# Substitutions in a nanobody directed at an Fe-S-oxidoreductase

Target, an Fe-S-oxidoreductase or one domain of it: MPPINFKKFKAEFEQKRQSYRSYITKLENNIPRGIDNITAETDKEVWKEIDCLSCANCCKKMTPTFTSQDIKRIASHLRVSPKAFKEKWLKQEKGETDWVNVSQPCQFLDLKTNMCTIYEVRPADCAGFPHLAKKKAVDYLHIHKQNIEYCPATLKFVELLKERVKV

Starting nanobody: DVQLVESGGGLVQPGGSLRLSCAASESFLDANYVAWYRQGPGEQRELVAVIFRSGKTRYADSVKGRFTISRDNAKNMVYLLMSNLRPEDTAVYYCNRGSNTPWGQGTQVTVSS

The target site consists mostly of loops: a stretch from D110 to E120, a patch around D51 and L53, and the N-terminus. A helix contributes H77. Both chains are numbered sequentially, without an antibody numbering scheme.

All structures and binding effects described here are predicted rather than measured. Each mutant is built on, and compared with, the best design so far, called the template.

## N32P/G98P

The predicted outcome for N32P/G98P, relative to the starting nanobody, is a gain. In CDR1, proline gives up the hydrogen bonds from N32 to target H77 and the T117 backbone, but still rests against T117. In CDR3, P98 meets target D110 and T117, where glycine made little contact. Binder Y33 also gains a hydrogen bond to the target M115 backbone. The prolines may stiffen their loops in a suitable shape, though neither can be credited alone. This mutant becomes the template.

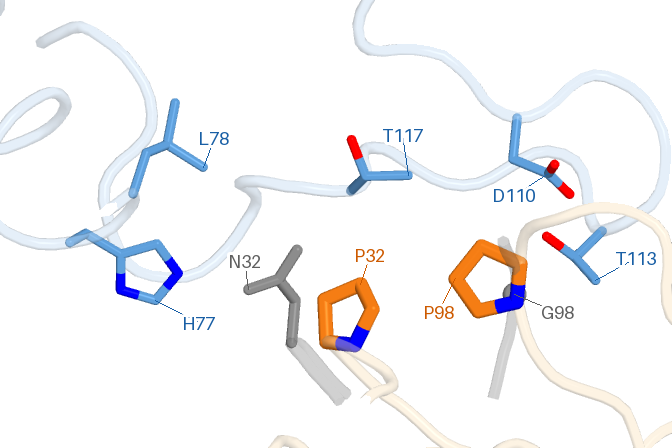
N32P/G98P near target H77, D110 and T117, with old side chains in gray, new ones in orange and target residues in blue. Here and below, any dashes link polar atoms that lie close in one sampled model; the text counts only contacts that most of the models share.

## P32Q/Y59M

P32Q/Y59M is predicted to weaken binding greatly. Glutamine restores a hydrogen bond to target H77, while position 59, which only grazed target L53, has no steady contact as methionine. Binder Y33 loses its packing against target T113 and its bond to the M115 backbone, and binder F52 slips off M115. These losses may outweigh the recovered bond. The template stays.

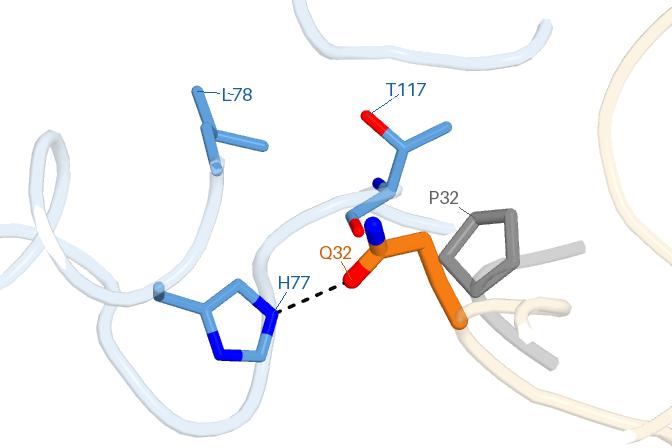
P32Q beside target H77, L78 and T117.

## F52R/T101Y

In the F52R/T101Y mutant, the modelled interaction is much weaker, and no reliable binding arrangement emerges. The template's F52, in CDR2, lies against target M115, Y119 and E120, while its T101 bonds to target K112 through the backbone. A flexible, charged arginine may replace the ring poorly, but the tyrosine could also be responsible. Both are discarded.

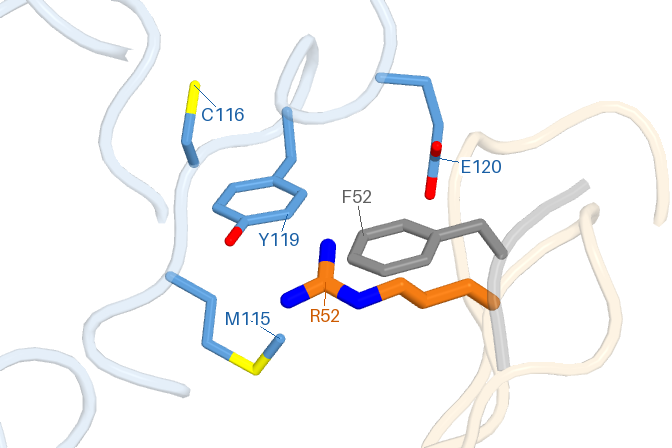
F52R among target M115, C116, Y119 and E120.

## F52Y

For F52Y, the computed result is a gain. The ring stays against target Y119 and E120, though its M115 contact lapses in this model. Elsewhere, binder R58 settles against target Y119, and binder D61 gains packing and a backbone hydrogen bond with target D51. The added hydroxyl forms no evident bond, so the benefit may come from a small shift in how the nanobody sits. Y52 joins the template.

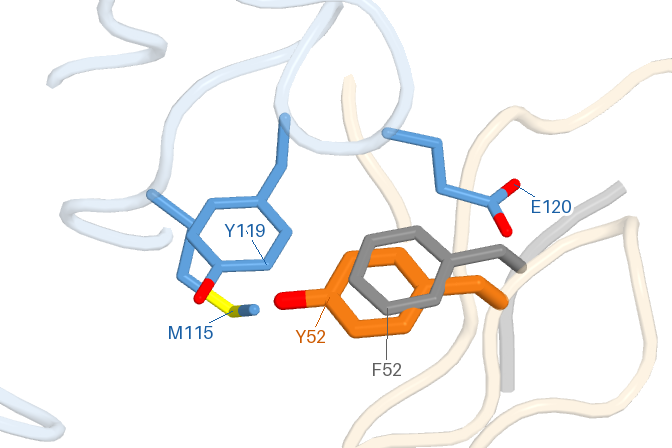
F52Y with target M115, Y119 and E120.

## Y52N

Y52N is expected to weaken binding sharply, and its placement on the target is uncertain. Asparagine is polar but too short to reproduce the ring's broad contact with target Y119 and E120. Together with the phenylalanine and arginine mutants, this suggests that the position needs an aromatic surface. Tyrosine is retained.

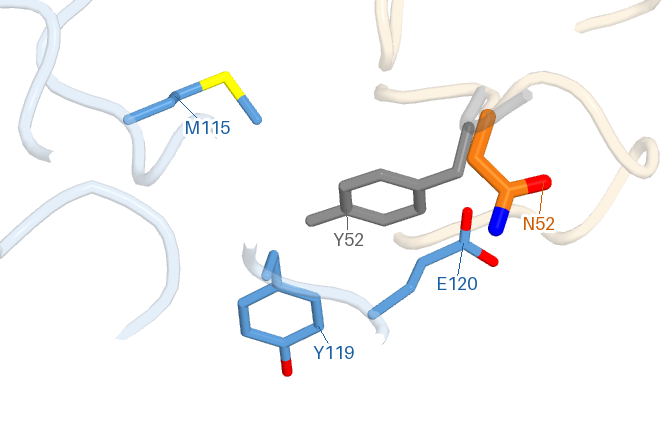
Y52N overlaid on the template's pose, near target M115, Y119 and E120.

## P98K

With P98K, the predicted interaction is far weaker, and the complex cannot be modelled with confidence. Proline fits against target D110 and T117. Lysine could in principle pair with the aspartate, but a compact ring that restrains the backbone appears to matter more than complementary charge. Proline remains.

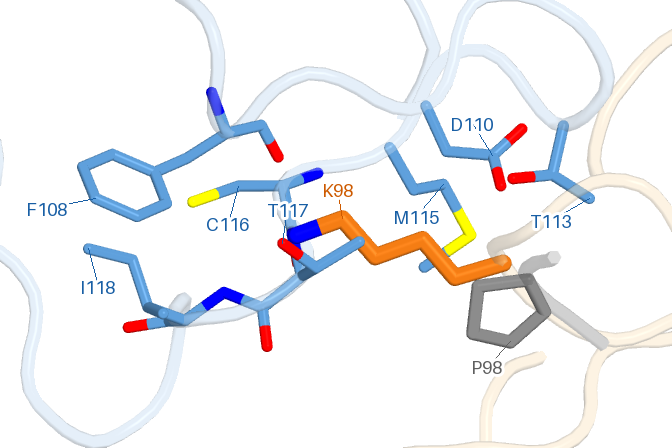
P98K overlaid on the template's pose, near target D110, T113 and T117.

## Y59S/N100L

Against the template, Y59S/N100L is a predicted loss. Position 59 only brushes target L53, and position 100 only brushes target K112, both before and after substitution. The contacts do not explain the result, and neither change is kept.

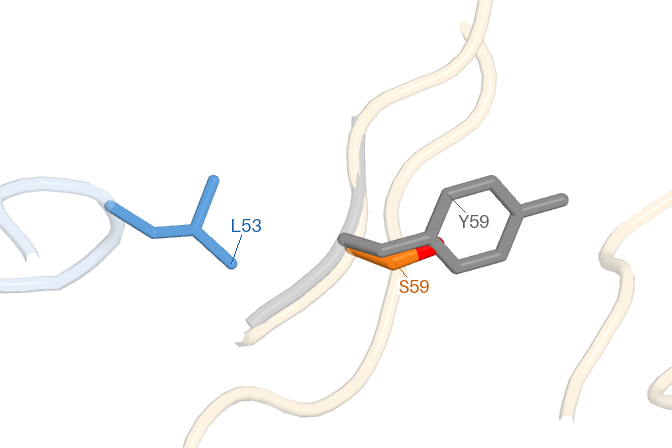
Y59S beside target L53.

## P32W/R97N

P32W/R97N greatly weakens computed binding and leaves no dependable docked structure. Bulky tryptophan may not fit where proline meets target T117. Binder R97 bonds to target K112 through its backbone, which asparagine could also do, although the loop's shape might change. The two effects cannot be separated, and the template stands.

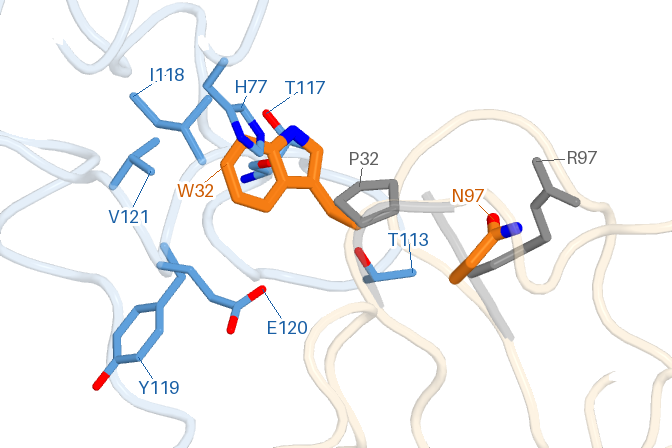
P32W/R97N overlaid on the template's pose, near target H77, T113 and T117.

## R53K/R58G

In R53K/R58G, the interaction is predicted to be weaker. Binder position 53 is peripheral with either side chain. Binder R58, however, lies against target L53 and Y119 and hydrogen bonds to Y119, whereas glycine keeps only a faint contact with L53. That missing side chain is the likelier cause. Both arginines stay.

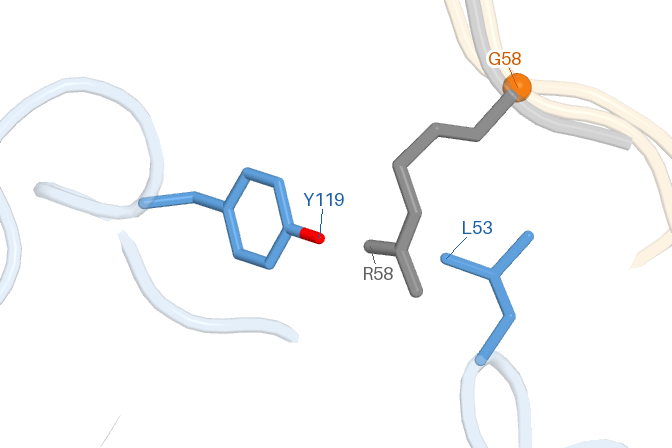
R58G near target L53 and Y119.

## S99Y

The modelled outcome for S99Y is a gain. Serine holds target D110 and K112 through backbone hydrogen bonds. Tyrosine preserves both and adds packing against target T117, so it probably helps by enlarging the interface without disturbing the loop. This mutant is the new template.

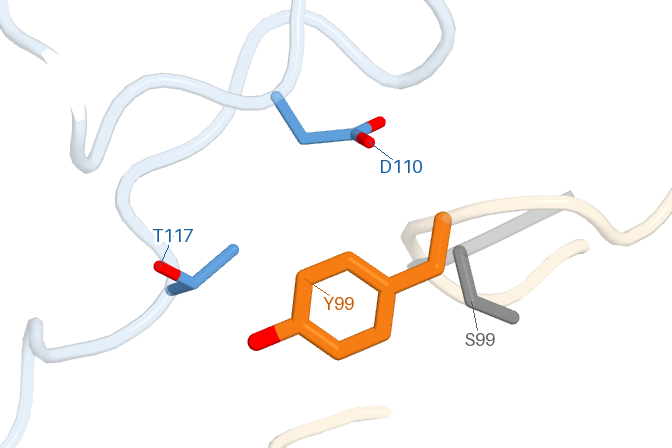
S99Y with target D110 and T117.

## Y33F/R58Y

Y33F/R58Y is predicted to weaken binding severely. Without the hydroxyl, binder position 33 loses hydrogen bonds to target T113 and the M115 backbone, as well as its contact with T117. Y58 still covers target L53 and Y119 but lacks arginine's hydrogen bond. Contacts from binder Y52 to target M115, present in this template, and from the binder D61 backbone to target D51 also disappear. Packing alone seems insufficient, though the blame cannot be divided. The pair is dropped.

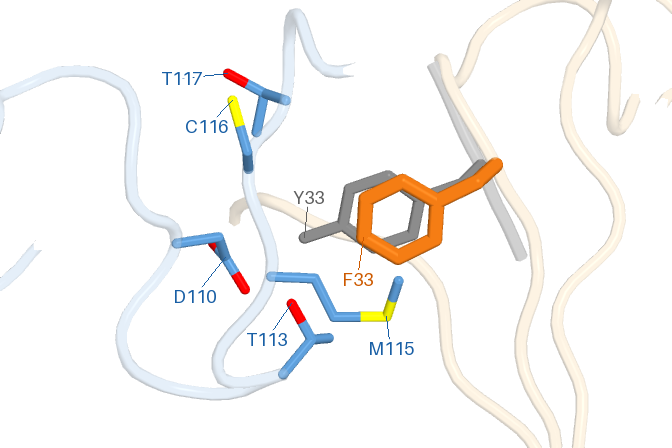
Y33F among target T113, M115 and T117.

## Y33V/P98E

For Y33V/P98E, the computed interaction is much weaker, with no trustworthy binding geometry. Valine has neither tyrosine's reach across target T113, M115 and T117 nor its hydroxyl. Glutamate removes the proline ring and would bring a negative charge near target D110. Either could be damaging, and neither is adopted.

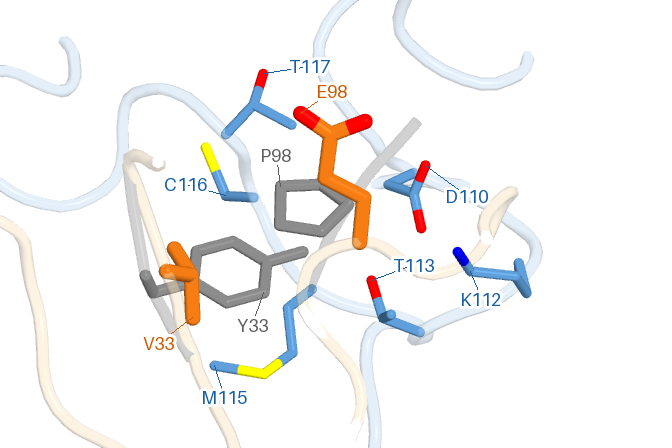
Y33V/P98E overlaid on the template's pose, near target D110, T113, M115 and T117.

## R58K

The expected result of R58K is a loss. Lysine keeps the charge, the packing against target L53 and Y119, and the hydrogen bond to Y119, so the contacts give no clear reason. Arginine's broad, flat guanidinium group may simply fit this surface better. It stays in the template.

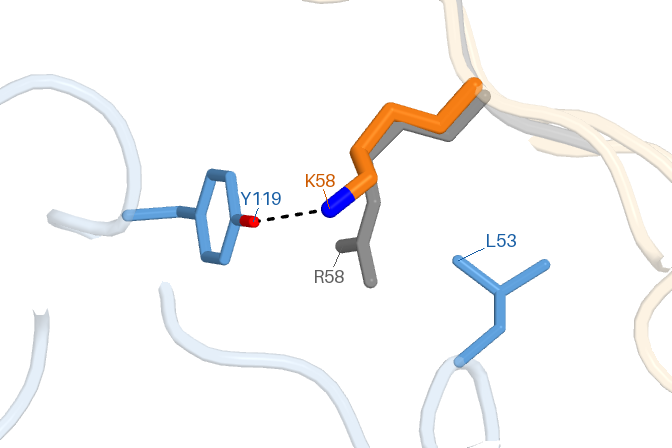
R58K with target L53 and Y119.

## T101V

T101V leaves predicted binding essentially unchanged. Valine resembles threonine in shape, and the hydrogen bond to target K112 survives because it uses the binder's backbone. The threonine hydroxyl appears dispensable, but with no gain the template is unaltered.

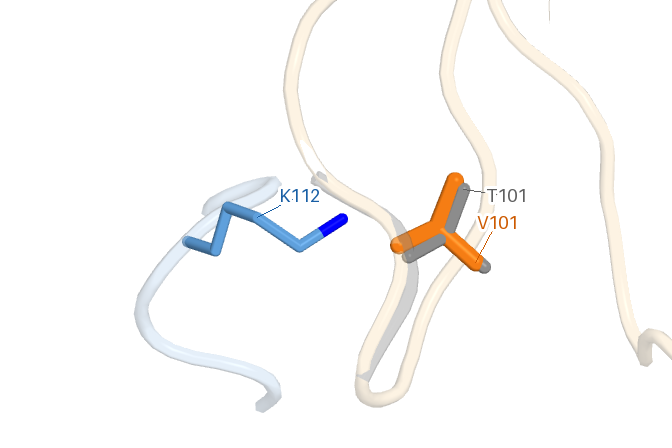
T101V beside target K112.

## S54Y

In the S54Y mutant, the modelled interaction is weaker. Binder S54 hydrogen bonds to target E120 through its side chain. Tyrosine rests against target H77 and E120 but bonds to E120 only through its backbone. The extra surface apparently fails to repay the loss of a small, well-placed hydroxyl. Serine is kept.

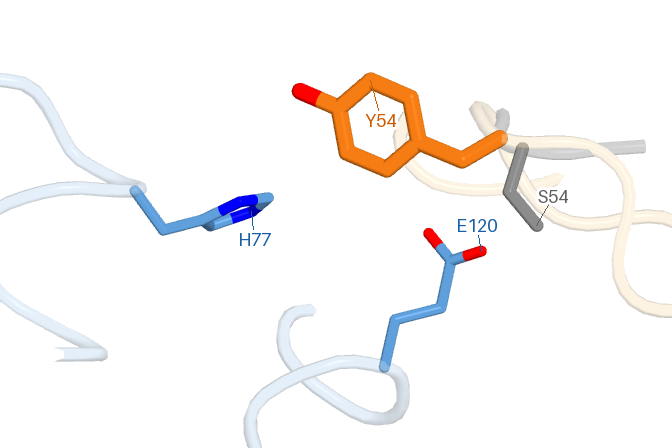
S54Y near target H77 and E120.

## The N32P/F52Y/G98P/S99Y design

The best design overall carries these four substitutions. It is predicted to bind far better than the starting nanobody, with a confidently modelled interface.

Final sequence: DVQLVESGGGLVQPGGSLRLSCAASESFLDAPYVAWYRQGPGEQRELVAVIYRSGKTRYADSVKGRFTISRDNAKNMVYLLMSNLRPEDTAVYYCNRPYNTPWGQGTQVTVSS

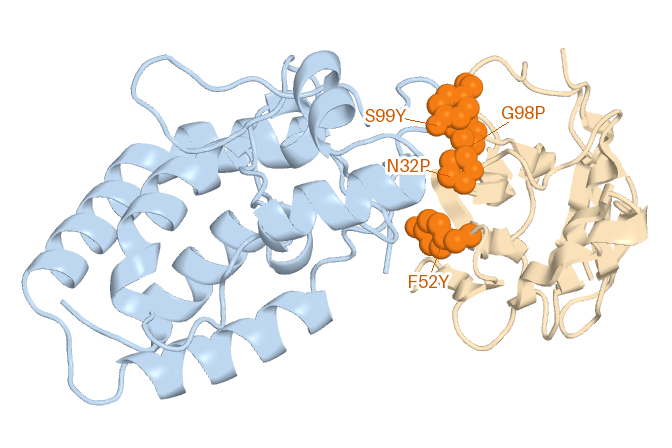
The final complex, with the target in pale blue, the binder in pale orange and the side chains that differ from the start as orange spheres.

## What the target asks of a binder

The predictions favor close coverage of the target's D110–E120 stretch. Binder Y33 offers both a ring and a hydroxyl to target T113 and M115. Binder position 52 favors an aromatic side chain, preferably tyrosine, against target M115, Y119 and E120. Binder P32, P98 and Y99 gather around target T117, while CDR3 backbone groups hold target D110 and K112. At binder position 54, a small hydroxyl suits target E120, and at 58, arginine best suits target L53 and Y119. The binder's framework adds support, with Y37 at target T113 and L47 at target L53 and M115.

The models argue against losing the ring at binder position 52, placing lysine at 98, adding bulk at 54 or replacing arginine at 58, even with lysine. Changes to P32 and Y33 also fare poorly, although only paired substitutions test them. Binder position 101 tolerates valine, which keeps its backbone bond intact.